Engineer: The binder, a nanobody, covers a helical face and the neighboring loops and strands of an immunity protein 63 domain-containing protein from Clostridia.

The target is: MISFKQNEYNKILNEINKKLSTCGYTIDDLFFHHLHFDIKFTDPFGVYIAIEKQSYIVYYLNIHGVENKETFSTREELIFQIIWDGVVNYTLQTYKNNYRKAALDLLRKIDINYYNRIVSRKSLSL

The starting nanobody is: QVQLQESGGGLVQAGGSLRLSCAASGTLSSFSAMGWYRQAPGKEREFVATIGSDGSTYYADSVKGRFTISRDNAKNTVYLQMNSLKPEDTAVYYCAVRVRVEGLPFRSVPYWGQGTQVTVSS

Backbone model:
Amino acid sequence: MISFKQNEYNKILNEINKKLSTCGYTIDDLFFHHLHFDIKFTDPFGVYIAIEKQSYIVYYLNIHGVENKETFSTREELIFQIIWDGVVNYTLQTYKNNYRKAALDLLRKIDINYYNRIVSRKSLSL
Amino acid sequence: QVQLQESGGGLVQAGGSLRLSCAASGTLSSFSAMGWYRQAPGKEREFVATIGSDGSTYYADSVKGRFTISRDNAKNTVYLQMNSLKPEDTAVYYCAVRVRVEGLPFRSVPYWGQGTQVTVSS
Repeated sequence: MISFKQNEYNKILNEINKKLSTCGYTIDDLFFHHLHFDIKFTDPFGVYIAIEKQSYIVYYLNIHGVENKETFSTREELIFQIIWDGVVNYTLQTYKNNYRKAALDLLRKIDINYYNRIVSRKSLSL
Repeated sequence: QVQLQESGGGLVQAGGSLRLSCAASGTLSSFSAMGWYRQAPGKEREFVATIGSDGSTYYADSVKGRFTISRDNAKNTVYLQMNSLKPEDTAVYYCAVRVRVEGLPFRSVPYWGQGTQVTVSS
């Protein structure tokens, strides 16, 4: 029997991996297996997706606990944040000094609308 | 750019000890947390231990009491003393540090070393 939370987590994972598959990636490729579901905070370098009531939450951990928390009203907005986070995470490791351009190039290949949203963020651009 | 140099891996018999080192350098010379992850053949990378700049430590349950993490803040170097090693500790051990990047205002991002092989024979 799959709980409501587990069913939602499966939907999130499947939707992200579907978007990434056009470039041959999975979410674990982008996060090096540091993206987790639910609130068992065992990885101090982890990013955790949780569902509380009708909200989607991302917890960002450090050694002392939750470094930051983001709340989303829709699955679509959560997925945008996670894909961008993963793209930056991956390209920082892979492309070193050129990671900013590589992150935008990769995001554009994954989803042109996501790319357009990021480049319109003048105050938060890479 | 950040550069990480791991050392101290090798082959050791069960019950033995190894000490891993990781020196961090580059344009981001101050790190808030440093740590170790490992990846065994056919398994996912897993957390081992981390230490903050304040000396706070955190360990995976599977290594508590056997492994000790420490750091030298002046050298930006983290150490992992591994005692009472078991065959299940066999893995590539990755040094990790946290870095801030402008594109992610809400978190520091882990940055990984190349890894060092630890093999524990029975």

Analyst: All structures and outcomes here are computed, not measured. Numbering is sequential along each chain, not by antibody convention. Each variant is compared with the parent, the best design so far.

Engineer: In the binder's CDR3, what about E to Y at position 102 and R to Y at position 107?

Analyst: E102 grazes the target, while R107 forms a salt bridge with target D85 and a hydrogen bond with N89. Predicted affinity is far lower. No reliable pose emerges; losing the salt bridge may matter, but neither change is isolated.

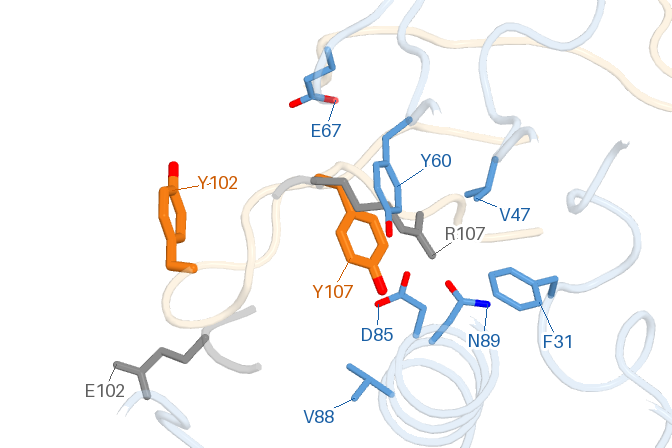
R to Y at position 107 and E to Y at position 102 near target Y60, D85 and N89, with old side chains gray, new ones orange and target residues blue. Throughout, dashed lines are the polar contacts of just the one model drawn; the discussion ignores those that don't recur across predictions.

Engineer: And A to I at position 96 with P to V at position 110?

Analyst: Both original CDR3 residues rest against target F45. The calculation strongly disfavors the pair. The complex is unresolved, perhaps through crowding or altered loop shape.

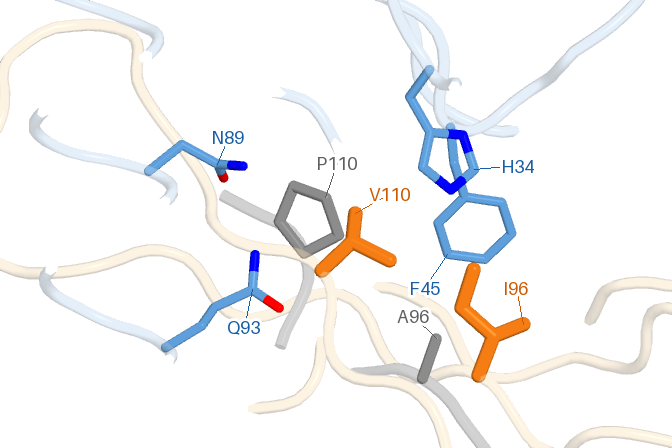
P to V at position 110 and A to I at position 96, near target H34 and F45.

Engineer: What does R to E at position 98 do?

Analyst: In CDR3, R98 lies against target F45, hydrogen bonds to the P44 and L61 backbone, and pairs with E67. Predicted binding is sharply reduced. There is no dependable pose, plausibly because glutamate cannot donate those bonds and repels E67.

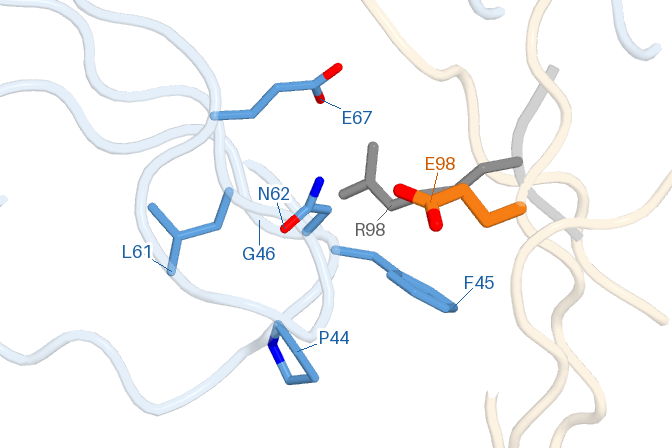
R to E at position 98, near target F45, L61 and E67.

Engineer: Take V to I at position 101 with F to G at position 106, both in CDR3.

Analyst: V101 touches target L92 and Y99; F106 meets E70 and bonds to N68 through its backbone. Predicted binding is essentially unchanged, so the parent stays. I101 keeps Y99 and G106 only brushes N68, suggesting the phenyl ring is dispensable.

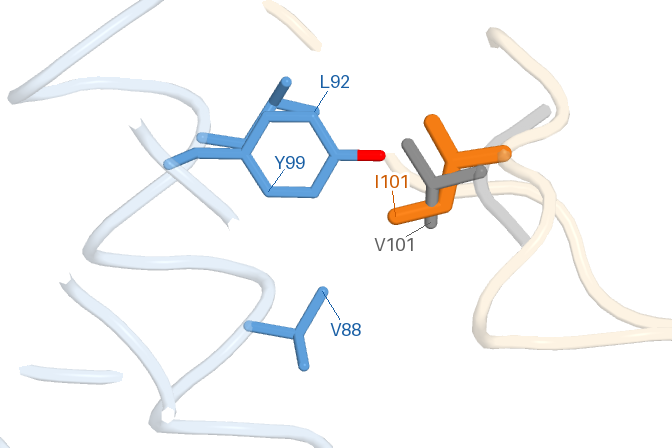
V to I at position 101, near target L92 and Y99.

Engineer: How about Y to W at position 111?

Analyst: Y111, late in CDR3, sits on helical target residues L92 and Q93. This is expected to be a much weaker binder. Its placement is uncertain; the larger ring may not fit.

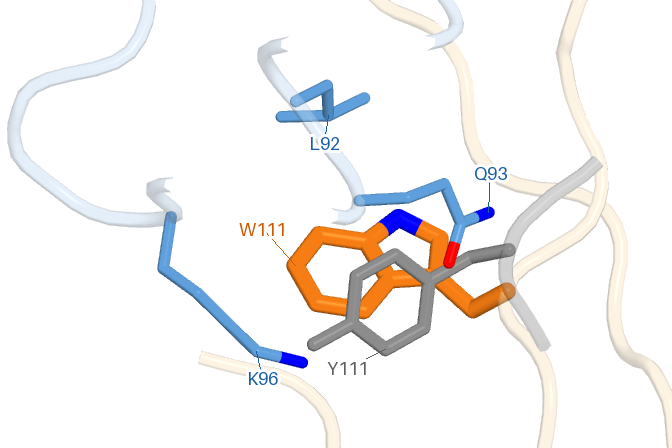
Y to W at position 111, near target L92 and Q93.

Engineer: In CDR2, D to Y at position 54?

Analyst: D54 hydrogen bonds to target H64. Predicted affinity decreases. Tyrosine finds no lasting contact, and binder T50 and Y58 leave target P44, so the short polar side chain may help seat this edge.

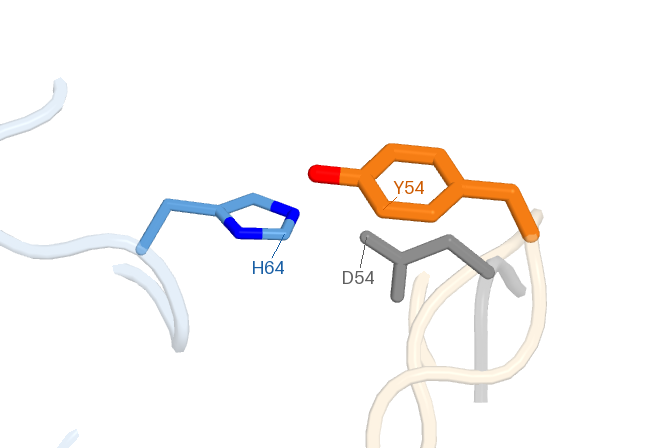
D to Y at position 54, near target H64.

Engineer: What about D to S at position 54 with P to F at position 110?

Analyst: The originals contact target H64 and F45, respectively. Predicted affinity falls steeply. With no trustworthy pose, either a lost hydrogen bond or added bulk could be responsible.

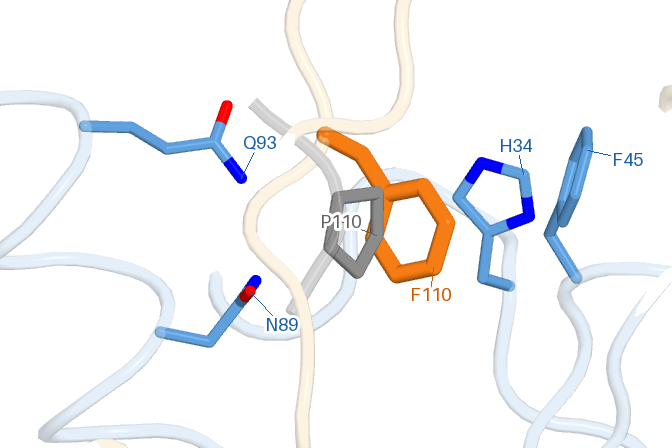
P to F at position 110, near target H34 and F45.

Engineer: And R to F at position 98?

Analyst: This is the arginine linking the target's backbone, F45 and E67. Predicted affinity is lower. F98 lies against target H34 and F45, but that packing apparently cannot replace arginine's polar bonds.

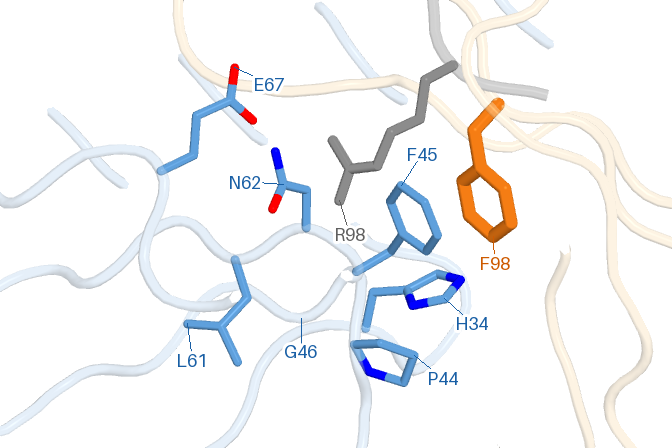
R to F at position 98, near target H34, F45 and E67.

Engineer: R to Q at position 100?

Analyst: The binder's R100, in CDR3, also pairs with target E67. Predicted binding is about the same, and the change is not kept. Glutamine makes no persistent contact, so this salt bridge seems expendable.

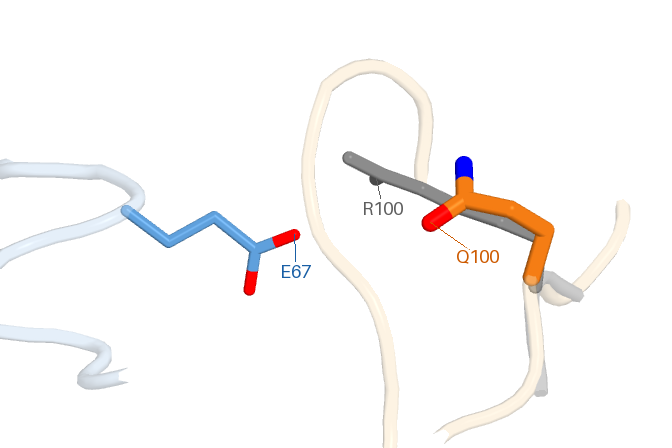
R to Q at position 100, near target E67.

Engineer: What happens with V to P at position 109?

Analyst: V109, in CDR3, nestles against target N89 and L92. The variant is heavily disfavored by the calculation. No clear pose remains; proline may force an unsuitable backbone bend.

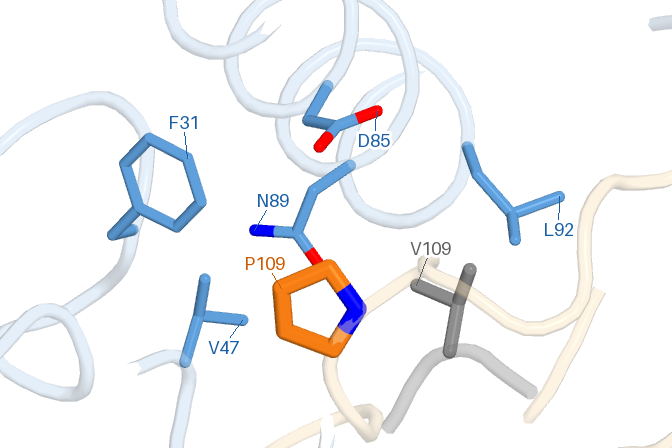
V to P at position 109, near target N89 and L92.

Engineer: Consider S to G at position 108 with Y to V at position 111.

Analyst: S108 bonds to target E67 through both side chain and backbone, and Y111 covers L92 and Q93. Predicted binding is greatly reduced. The pose is undetermined, and losing either the hydroxyl or the ring could contribute.

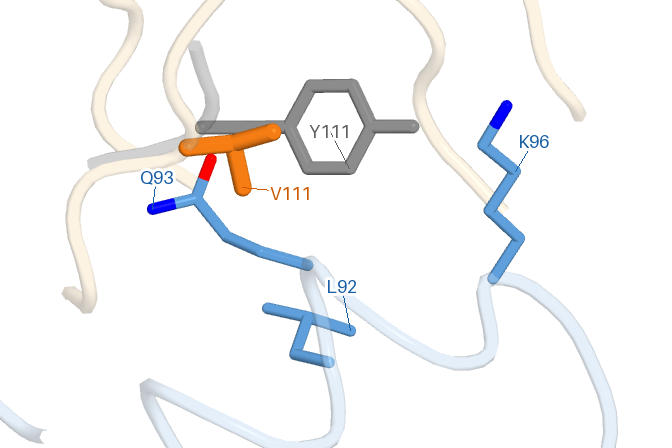
Y to V at position 111, near target L92 and Q93.

Engineer: And Y to L at position 111 alone?

Analyst: The tyrosine rests on target L92 and Q93. Predicted affinity is probably lower. Leucine keeps both neighbors, although binder V101 loses L92; a flat ring may suit this surface better.

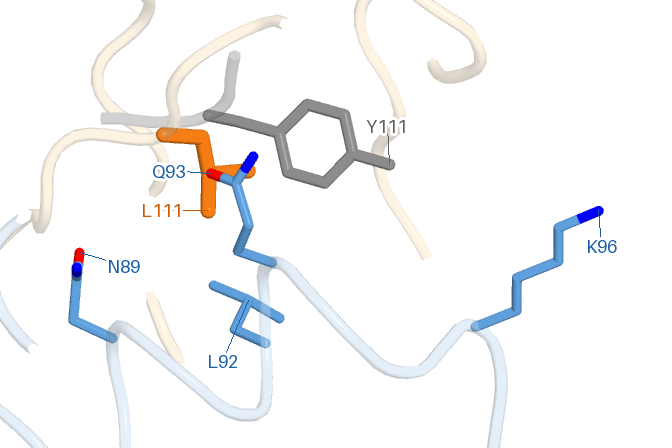
Y to L at position 111, near target L92 and Q93.

Engineer: What of L to N at position 104 with P to W at position 110?

Analyst: L104, in CDR3, leans on target D85 and V88, and P110 on F45. A far weaker binder is expected. No convincing pose appears. Each variant replacing P110 has fared this way, hinting that proline shapes the loop, though it never changes alone.

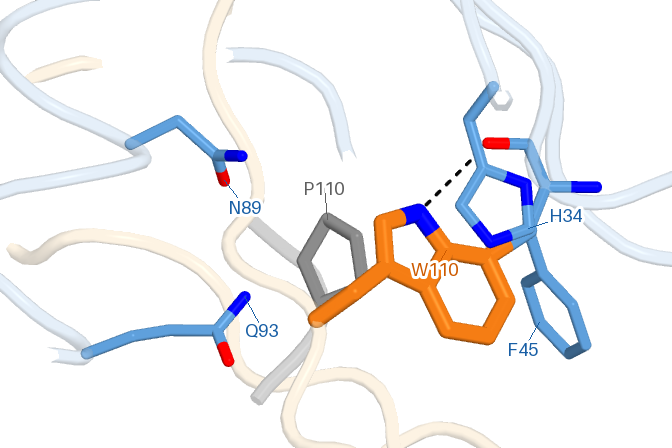
P to W at position 110, near target H34 and F45.

Engineer: In CDR2, T to W at position 50?

Analyst: T50 touches target loop residues P44 and I63. Predicted affinity decreases drastically. The binder has no settled placement, possibly because tryptophan overfills the space.

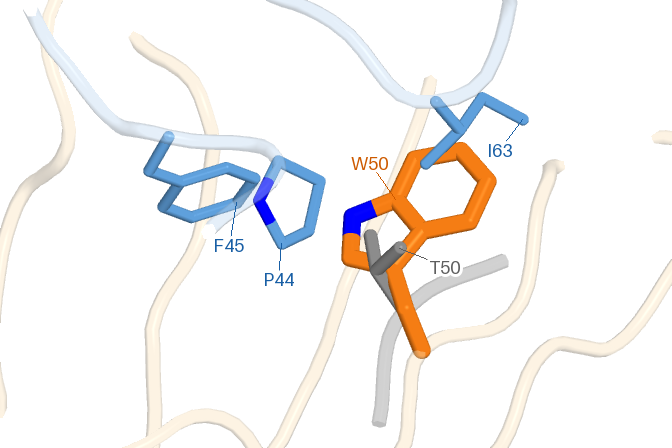
T to W at position 50, near target P44 and I63.

Engineer: How about R to S at position 98 with Y to F at position 111?

Analyst: R98 engages target F45, E67 and nearby backbone; Y111 meets L92 and Q93. Predicted binding is reduced. F111 retains its neighbors, while S98 keeps only F45. Losing arginine's polar bonds would fit the other variants at 98, but tyrosine's hydroxyl could matter too.

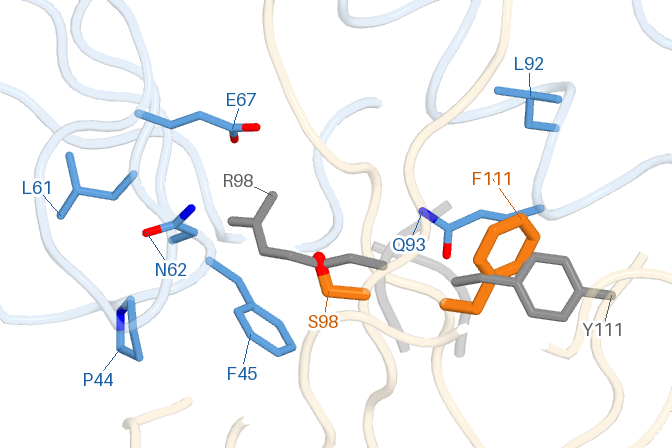
R to S at position 98 and Y to F at position 111, near target F45, E67 and L92.

Engineer: And G to W at position 103 with F to G at position 106?

Analyst: G103, in CDR3, has a backbone hydrogen bond to target W84; F106 contacts N68 and E70. Predicted affinity is higher, and this becomes the parent. W103 spreads across target W84, V88, Y99, R100 and L124, while G106 skims N68. Burying that largely hydrophobic patch is the likely reason, although tryptophan is never tried alone.

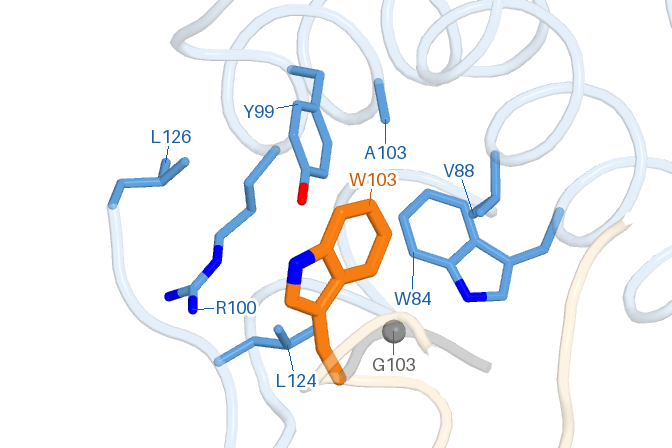
G to W at position 103, near target W84, V88, Y99 and R100.

Engineer: On that parent, A to V at position 96 with L to R at position 104?

Analyst: A96 touches target F45, and L104 now touches V88. The calculation favors the pair, so both carry forward. V96 stays on F45, R104 lightly contacts target Q81, W84 and D85, and binder Q1 gains backbone bonds to target N98 and Y99. Snugger packing or positive charge near D85 could each help.

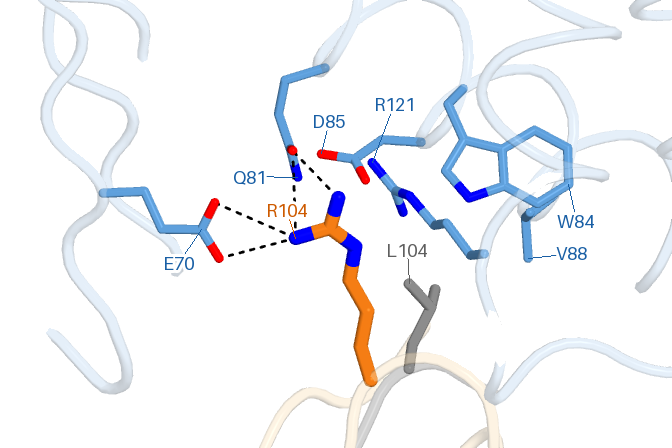
L to R at position 104, near target Q81, W84 and D85.

Engineer: What about V to L at position 101?

Analyst: In this parent, V101 rests against target Y99. Predicted affinity increases, and the change is kept. L101 only grazes V88 and Y99, so its own contacts explain little. The effect may be indirect: binder W103 gains a hydrogen bond to Y99 and R104 settles on V88, while R98 gains a bond to the F45 backbone and loses its E67 salt bridge.

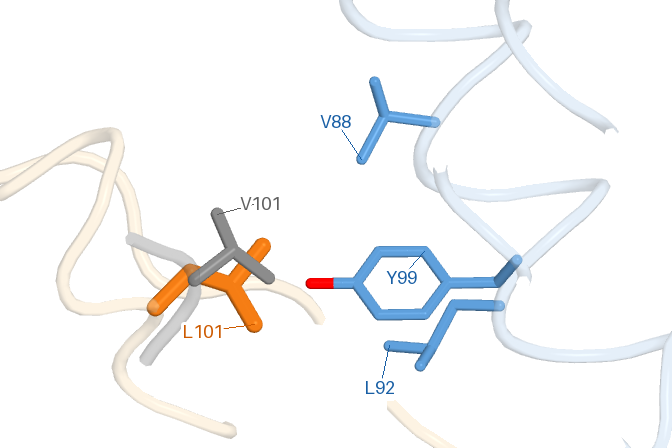
V to L at position 101, near target V88 and Y99.

Engineer: Which design is best overall?

Analyst: That last variant, with V96, L101, W103, R104 and G106. It has a confidently modelled interface and far higher predicted affinity than the start.

Its sequence is: QVQLQESGGGLVQAGGSLRLSCAASGTLSSFSAMGWYRQAPGKEREFVATIGSDGSTYYADSVKGRFTISRDNAKNTVYLQMNSLKPEDTAVYYCVVRVRLEWRPGRSVPYWGQGTQVTVSS

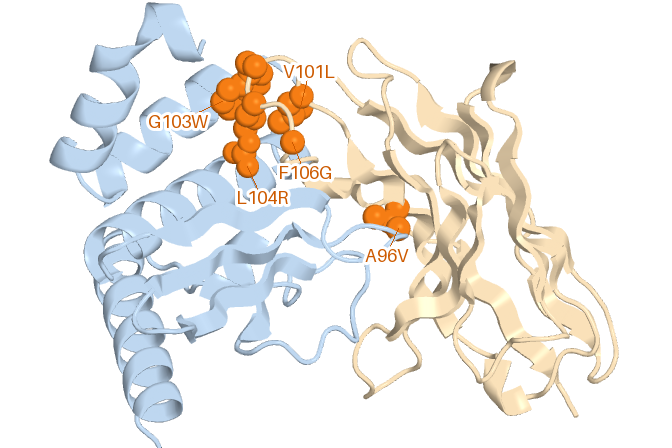
The final complex, with the target pale blue, the binder pale orange and side chains differing from the start as orange spheres.

Engineer: So what does this target want from a binder?

Analyst: The predictions favor hydrophobic coverage of the helical face, edged with polar bonds. That means tryptophan at binder position 103 over target W84, V88 and Y99, supported by leucine at 101, with valine at 109 and tyrosine at 111 on target L92. Arginines at 104 and 107 pair with target D85 in the final model, and S108 bonds to E67.

Around the target's F45 loop, they favor compact residues at binder positions 50 and 96, and arginine at 98 to reach the backbone, with D54 meeting target H64. Framework residues Y37 and W112, never varied, complete this side. Binder positions 100 and 106 appear more forgiving.

The calculations argue against tryptophan at 50 or 111, tyrosine at 54, proline at 109 and replacing R98, especially with an acid. Less certainly, since they only change alongside other residues, R107, S108 and P110 are best left in place.